Side-chain replacements in an antibody against adenosylcobinamide kinase

The target, adenosylcobinamide kinase from Myxococcia (possibly a single domain): MFTFVSGGLRSGKSNYALRRASELGAPPWLYVAPEIEGDDDLKARLARHRRDQDAIWRLKDAPEHLEHALDPELVDGHGAMVLDRFSLWLSGRLAAAPGVGDRALLDEVERLANRLYHCSIPVVLVTTEVGLGFLPAHVPDRRLVNVVGIANQILAERAGSVVFMVSGVAQRLR

The starting antibody Fv: VH: DVQLQESGPSLVKPSQTLSLTCSVTGDSITNVVVSWIRKFPGNRLEYMGYVYNSEFEFYNPSLKSRISITRDTSKNQYYLDLNSVTTEDTATYYCANVNLDYWGQGTLVTVSA VL: DIVLTQSPATLSVTPGNSVSLSCRASQSVNTNLHWYQQKSHESPRLLIKAASRRESGIPSRFSGSGSGTDFTLSINSVETEDFGMYFCQQRFRQSVTFGGGTKLEIK

Co-folded model of the target and the binder:
């Protein structure tokens, strides 16, 4: 069972997810996203700690294959997880393997959705809503928009709760 | 090595406020979030709450109208205030890190006329 | 609130024998169940986190199992230093509760 949260840039989707996760479970909480190490603002906000046992939020970089963020050895001992920046993770997957077909990546997203459905702790997944603007002229950018849009549909279908963020306001869709 | 130590009065009269201090040594409380727990006579443990900041905090609903947890980073201390105590608040009070991995020694507080 | 019921309330054992302590939750806590030991005049000590993960420095004779509503702490070949109180604790959702404890005493 997981919550699917989407929205545009600066929609408040990450803030919503952090608050929602803290309502779904007691600390410690797990925060998984790509490129955490380069995000000083995130670190300053969520976790200042010298030891893992003192962390209230435990920050981890997203693994290469995101379904492994749900492995028991990572998940166990946490009250909830935020899986943030899904669209950024997928973008990185597309860039790292330009010869990999979209079907193979979407099959990976199906496996992630199944792992999220069966996860032992509450998970709040955060993604970017795409496709409300003009299609990009550059073909690889168009591919990204299409793949993220389809991946979001796969994830939202399996989610127990679906939330759309607009201007800091949560709209529950399901 | 991080260590926690509770201090405060051992005897408090009914209707007064119980005030306890958790002193933290070995690290700054900017790095250590503290929870409060109490153990009643008869060995029942009750989780009381924590405060990290205004966004992340928890108070046990059974205590919510009476409990306040604060801190002073310059003294490296957390504080517990429990208002309007009764004899049923007689317990050993502990502070622990928020994840309950390590605890202080505990301090017995008796509420009695 | 999620109620944790521990049984038995008291368990008498001869050192060298093995025991199992039970903790039952009133509703599923998945694997968010932890075990503590408290000896006389000491503070609680974390033994097992997340149902089965032994904390660093805890002897291998301690093990935990279970998920959902039924959990077990096992102590193989009890040593004299193991006598005391044992508590289960859960942190599922915004609920943090403890069981009533099992006293492990010498037979």
């Amino acid at each position: 069972m997981f919550t699917f949260v989407s929205g545009g840039l600066r929609s408040g989707k990450s803030n919503y997810a952090l608050r929602r996760a803290s309502e779904l479970g007691a600390p410690p909480w797990l925060y998984v996203a790509p490129e955490i190490e380069g995000d000083d603002d995130l670190k300053a906000r969520l976790a200042r700690h010298r030891r893992d046992q003192d962390a209230i939020w435990r920050l981890k970089d997203a693994p290469e294959h995101l379904e492994h963020a749900l492995d028991p050895e990572l998940v166990d001992g946490h009250g909830a997880m935020v899986l943030d920046r899904f669209s950024l993770w997928l973008s990185g997957r597309l860039a790292a393997a330009p010869g990999v077909g979209d079907r193979a990546l979407l099959d990976e997203v199906e496996r992630l959705a199944n792992r999220l459905y069966h996860c032992s702790i509450p998970v709040v997944l955060v993604t970017t809503e795409v496709g409300l603007g003009f299609l990009p002229a550059h073909v690889p950018d168009r591919r990204l928009v299409n793949v993220v849009g389809i991946a979001n549909q796969i994830l939202a279908e399996r989610a127990g709760s679906v939330v759309f963020m607009v201007s800091g306001v949560a709209q529950r869709l399901r | 090595d991080v260590q926690l130590q509770e201090s405060g009065p051992s005897l408090v009269k009914p209707s007064q406020t119980l005030s306890l201090t958790c002193s933290v040594t070995g690290d700054s409380i900017t790095n250590v979030v503290v929870s409060w727990i109490r153990k009643f006579p008869g060995n029942r443990l009750e989780y009381m709450g924590y405060v990290y900041n205004s966004e992340f905090e928890f108070y046990n609903p059974s205590l919510k109208s009476r409990i306040s947890i604060t801190r002073d980073t310059s003294k490296n201390q957390y504080y517990l205030d429990l208002n309007s105590v009764t004899t049923e608040d007689t317990a050993t009070y502990y502070c622990a890190n928020v994840n309950l991995d390590y605890w202080g020694q505990g301090t017995l507080v008796t509420v009695s006329a | 609130d999620i109620v944790l019921t521990q049984s038995p309330a008291t368990l008498s054992v001869t050192p060298g024998n093995s025991v199992s302590l039970s903790c039952r939750a009133s509703q599923s806590v998945n694997t968010n169940l932890h075990w503590y030991q408290q000896k006389s005049h000491e503070s609680p000590r974390l033994l097992i986190k997340a149902a089965s993960r032994r904390e660093s420095g805890i002897p291998s004779r301690f093990s935990g199992s279970g998920s959902g509503t039924d959990f077990t702490l096992s102590i193989n070949s009890v040593e004299t230093e193991d006598f005391g109180m044992y508590f289960c604790q859960q942190r599922f959702r915004q609920s943090v509760t403890f069981g009533g404890g099992t006293k492990l005493e010498i037979k």

Numbering runs sequentially along each chain, and antibody residues are marked heavy or light. The heavy chain meets the target's P27, P28 and I56, the aromatics W29 and W57, and a largely charged stretch from R45 to D54. The light chain reaches the target around S22 to A26, D76 and S120. All structures and effects described here are computed, not measured.

Trial 1. Heavy Y50→F ranks far worse than the starting design. The tyrosine in CDR-H2 lies against target P27 and I56, while the variant cannot be placed reliably on the target. Only a hydroxyl is removed, so that group may matter, although the contacts do not show why. The starting design remains the running best.

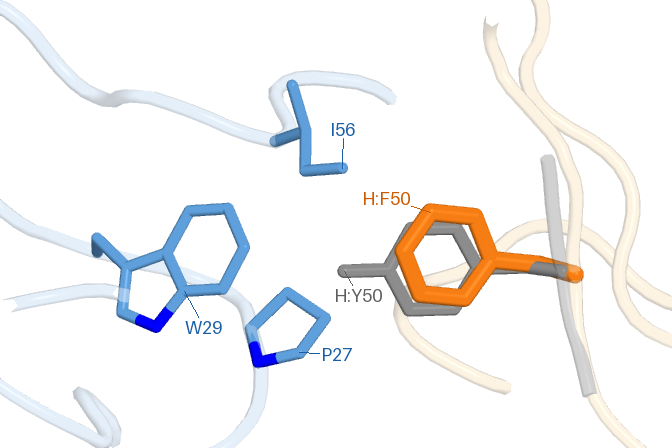
Heavy Y50→F laid onto the earlier pose near target P27, W29 and I56, with the old side chain gray, the new one orange and target residues blue. Here and below, any dashes link polar atoms that lie close in one sampled model; the text follows the consensus of the predictions, so the two can differ.

Trial 2. Heavy N99→K is predicted to be harmless but no improvement, and is not kept. In CDR-H3, asparagine touches target P28 and hydrogen-bonds to the backbone of Q53 and A55. Lysine gives up those bonds and rests against P28 and Q53, which suggests that the bonds are dispensable.

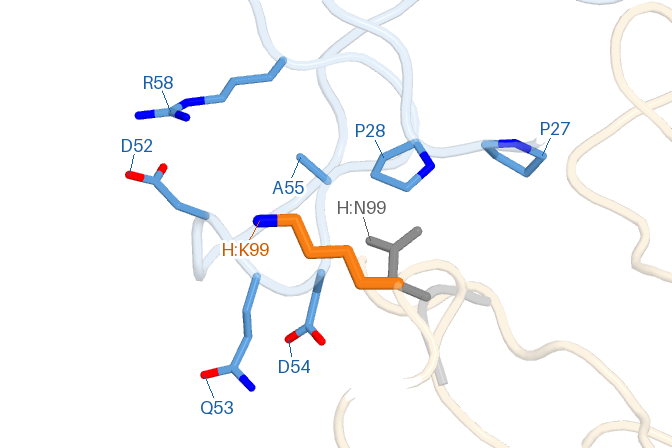
Heavy N99→K with target P28, Q53 and A55.

Trial 3. With heavy V32→R, the modelled interaction gets weaker. Valine in CDR-H1 only grazes target D54, whereas arginine forms a salt bridge with it. However, heavy D27 loses its salt bridge to target R50, and heavy V2 leaves target R51. The new charge pair may cost more nearby than it returns, and valine stays.

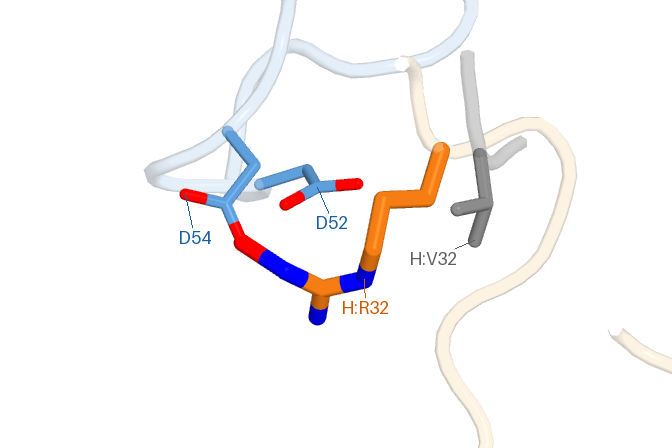
Heavy V32→R with target D52 and D54.

Trial 4. Heavy N99→F ranks far worse and is dropped. No trustworthy pose emerges to compare with the asparagine's contacts at target P28, Q53 and A55. Since flexible lysine is tolerated, a broad, rigid ring may simply be the wrong shape for this spot.

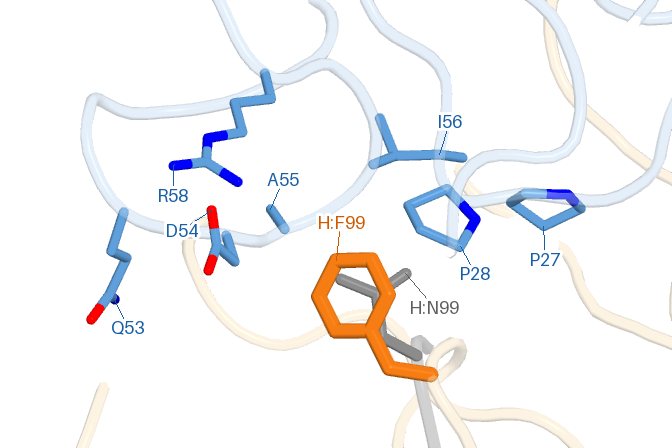
Heavy N99→F with target P28, Q53 and A55.

Trial 5. Light R93→G is expected to enhance affinity and becomes the running best. This CDR-L3 position loses its contact with target L24 but keeps a backbone-to-backbone hydrogen bond with A26, which needs no side chain. Light R91 gains a bond to the target P27 backbone, and heavy F56 reaches target L46. Glycine may let the loop settle more comfortably.

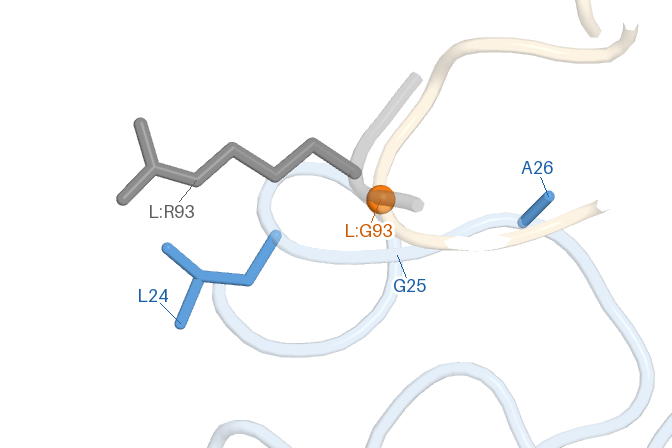
Light R93→G with target L24, G25 and A26.

Trial 6. Heavy N99→G and heavy Y102→D together are predicted to be very harmful, and neither is kept. Glycine loses the asparagine's hydrogen bonds and scarcely reaches target P28. The tyrosine contacts target R51, Q53 and D54, hydrogen-bonding to R51 and D54; aspartate instead puts a negative charge beside D54. Repulsion, lost packing or a looser loop could each contribute, and the two replacements cannot be separated.

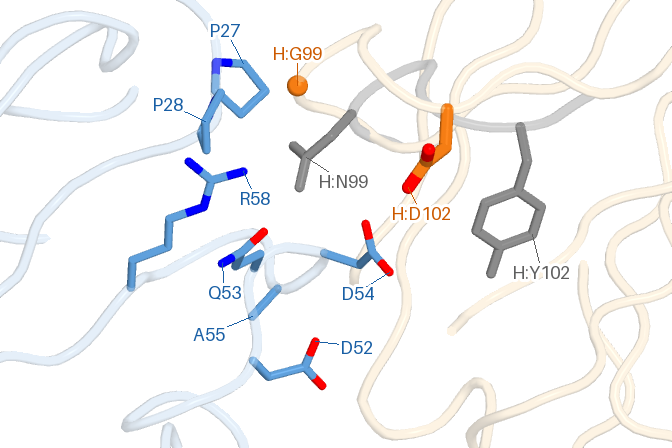
Heavy N99→G and Y102→D with target P28, Q53 and D54.

Trial 7. Heavy N99→E makes the modelled interaction much weaker, so it is discarded. Glutamate still touches target P28 and trades the backbone hydrogen bonds for a salt bridge with R58. The pose shifts, however, and heavy V2 and D27 lose target R51 and R50. An acid may sit poorly so near target D52 and D54.

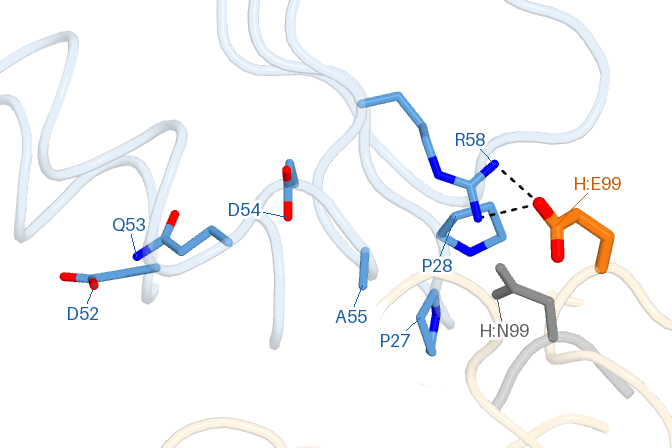
Heavy N99→E with target P28, D52, D54 and R58.

Trial 8. Light S95→A ranks better and joins the running best. Neither serine nor alanine makes a lasting target contact from this CDR-L3 position, and light R91 actually loses its bond to the target P27 backbone. The contacts do not explain the gain; an effect on loop shape is one possibility.

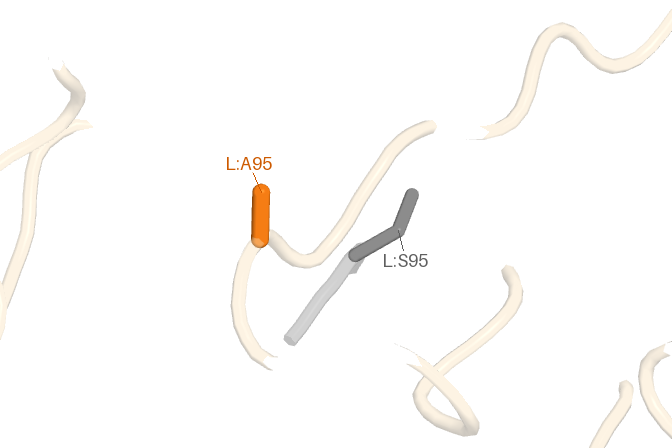
Light S95→A, with no target residue close enough to draw.

Trial 9. Heavy E55→K is expected to reduce affinity sharply and is not kept. Glutamate in CDR-H2 forms a salt bridge with target R45, while lysine finds no steady partner. Heavy F56, N97 and D101 also lose contacts. The broken charge pair may contribute, but the disturbance extends well beyond it.

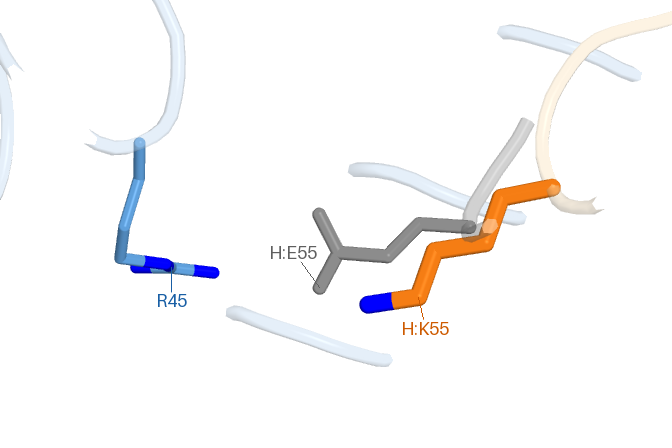
Heavy E55→K with target R45.

Trial 10. Heavy Y52→W leaves the ranking about level. Tyrosine in CDR-H2 hydrogen-bonds to the target R45 backbone and touches I56. The larger tryptophan loses that bond but spreads over target L46, I56 and W57, while heavy N31 and V98 each lose a contact. Gains and losses seem to cancel, and tyrosine stays.

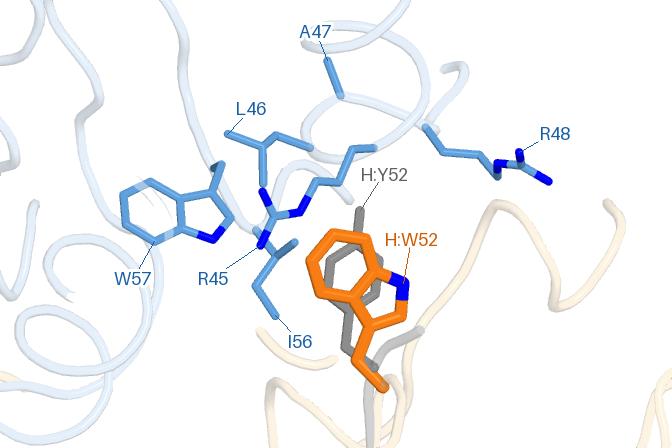
Heavy Y52→W with target R45, L46, I56 and W57.

Trial 11. Light G93→N is predicted to be neutral, so glycine stays. The backbone bond to target A26 gives way to glancing contact with L24, G25 and A26, while light R91 regains its bond to the target P27 backbone. One bond may be making up for the other.

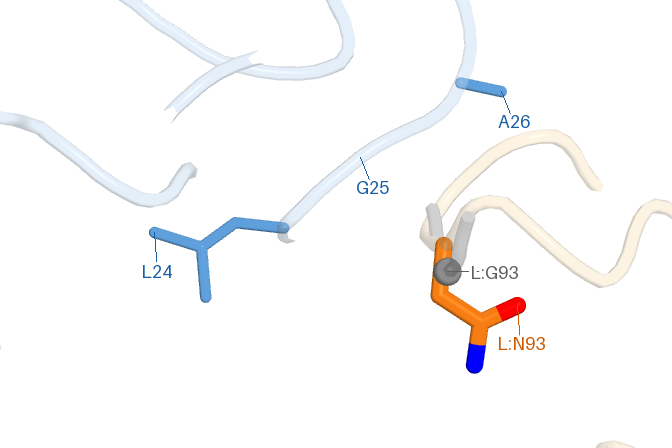
Light G93→N with target L24, G25 and A26.

Trial 12. With heavy N99→A and light N32→Q, the modelled interaction gets stronger, and both enter the running best. Alanine keeps the contact with target P28 without the asparagine's hydrogen bonds. In CDR-L1, asparagine only brushes target H78 and G79, but the longer glutamine hydrogen-bonds to D76, S120 and the G77 backbone and lies against I121. Heavy V33 also gains a backbone bond with target D54. The extra polar reach is a plausible cause, but neither replacement is tested alone.

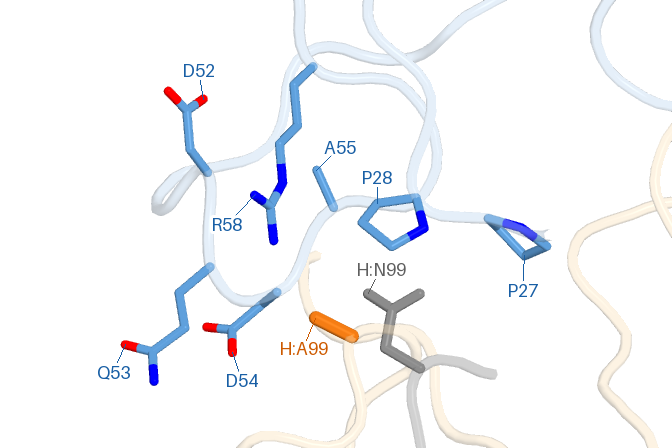
Heavy N99→A with target P28, Q53 and A55.

Trial 13. Heavy V33→I ranks about the same and is not adopted. Both residues bond through their backbone to target D54 and touch I56. The extra carbon in CDR-H1 finds no new partner.

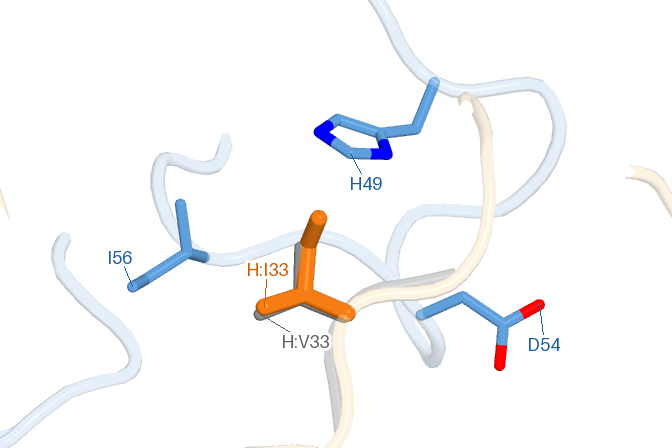
Heavy V33→I with target H49, D54 and I56.

Trial 14. Heavy V33→T is predicted to be harmless, with no gain, so valine remains. Threonine preserves the same contacts with target D54 and I56. Valine, isoleucine and threonine all branch next to the backbone, and that shared shape may matter more here than polarity.

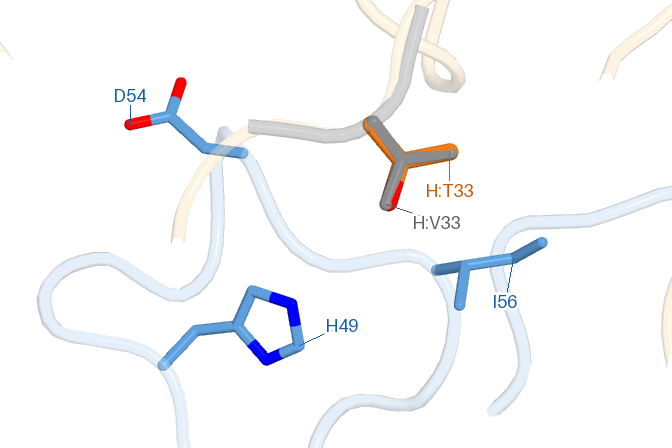
Heavy V33→T with target H49, D54 and I56.

Trial 15. Heavy E55→R with light G93→R leaves the modelled interaction about as strong, and neither is carried forward. The salt bridge to target R45 becomes a meeting of like charges, while light R93 keeps the backbone bond to target A26. This is surprising, since trials 5 and 9 would suggest a loss. The contacts do not resolve it, but they caution against treating either the salt bridge or the glycine as essential.

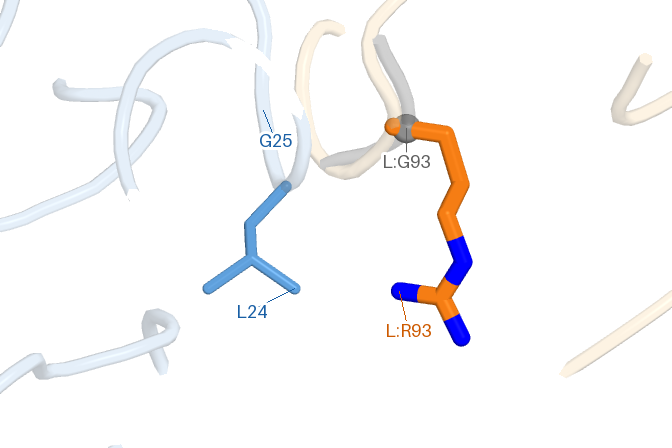
Light G93→R with target L24 and G25.

Trial 16. Light R91→V is predicted to be harmful and is set aside. This CDR-L3 arginine hydrogen-bonds to the backbone of target A26, P27 and G77 and lies along P27, P28, H78 and G79. Valine hardly reaches A26 and G79, and light Q32 loses its bonds to target D76 and G77. Arginine's length and hydrogen-bond donors appear to tie these two target loops to the antibody.

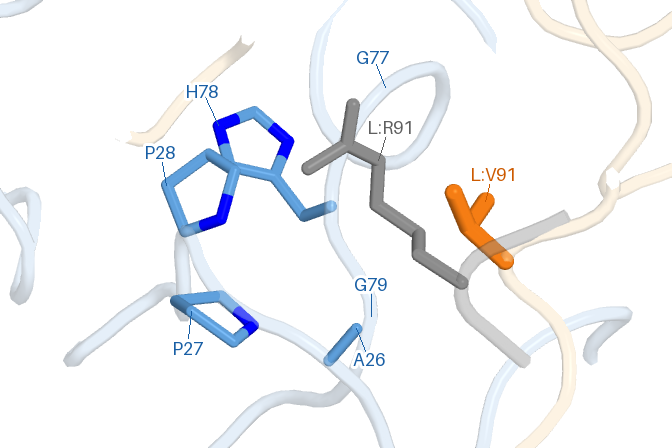
Light R91→V with target A26, P27, P28, G77, H78 and G79.

The overall best is the design from trial 12, carrying heavy N99→A and light N32→Q, R93→G and S95→A. It ranks far better than the start, and its interface is predicted with confidence.

Its sequence: VH: DVQLQESGPSLVKPSQTLSLTCSVTGDSITNVVVSWIRKFPGNRLEYMGYVYNSEFEFYNPSLKSRISITRDTSKNQYYLDLNSVTTEDTATYYCANVALDYWGQGTLVTVSA VL: DIVLTQSPATLSVTPGNSVSLSCRASQSVNTQLHWYQQKSHESPRLLIKAASRRESGIPSRFSGSGSGTDFTLSINSVETEDFGMYFCQQRFGQAVTFGGGTKLEIK

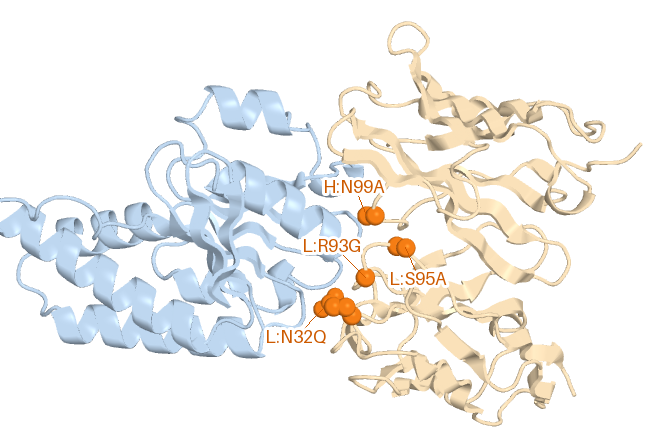
The final complex, with the target pale blue, the antibody pale orange and the changed side chains as orange spheres.

Against this target, the predictions favor tyrosine at heavy 50 over target P27 and I56, and arginine at light 91 reaching the backbone around target P27 and G77. They favor glutamine at light 32 near target D76 and S120 together with alanine at heavy 99 beside target P28, and small residues at light 93 and 95, although light 93 tolerates others. Heavy 33 accepts valine, isoleucine or threonine, and heavy 52 either tyrosine or tryptophan. Heavy F56 against target W29 and W57, and heavy Y102 beside target Q53 and D54, also carry the modelled interface, though neither is varied alone. Glutamate is the safest choice at heavy 55, facing target R45.

The predictions disfavor phenylalanine at heavy 50, phenylalanine or glutamate at heavy 99, lysine at heavy 55, arginine at heavy 32, valine at light 91, and glycine at heavy 99 combined with aspartate at heavy 102. Above all, they disfavor a new salt bridge that comes at the expense of the surrounding contacts.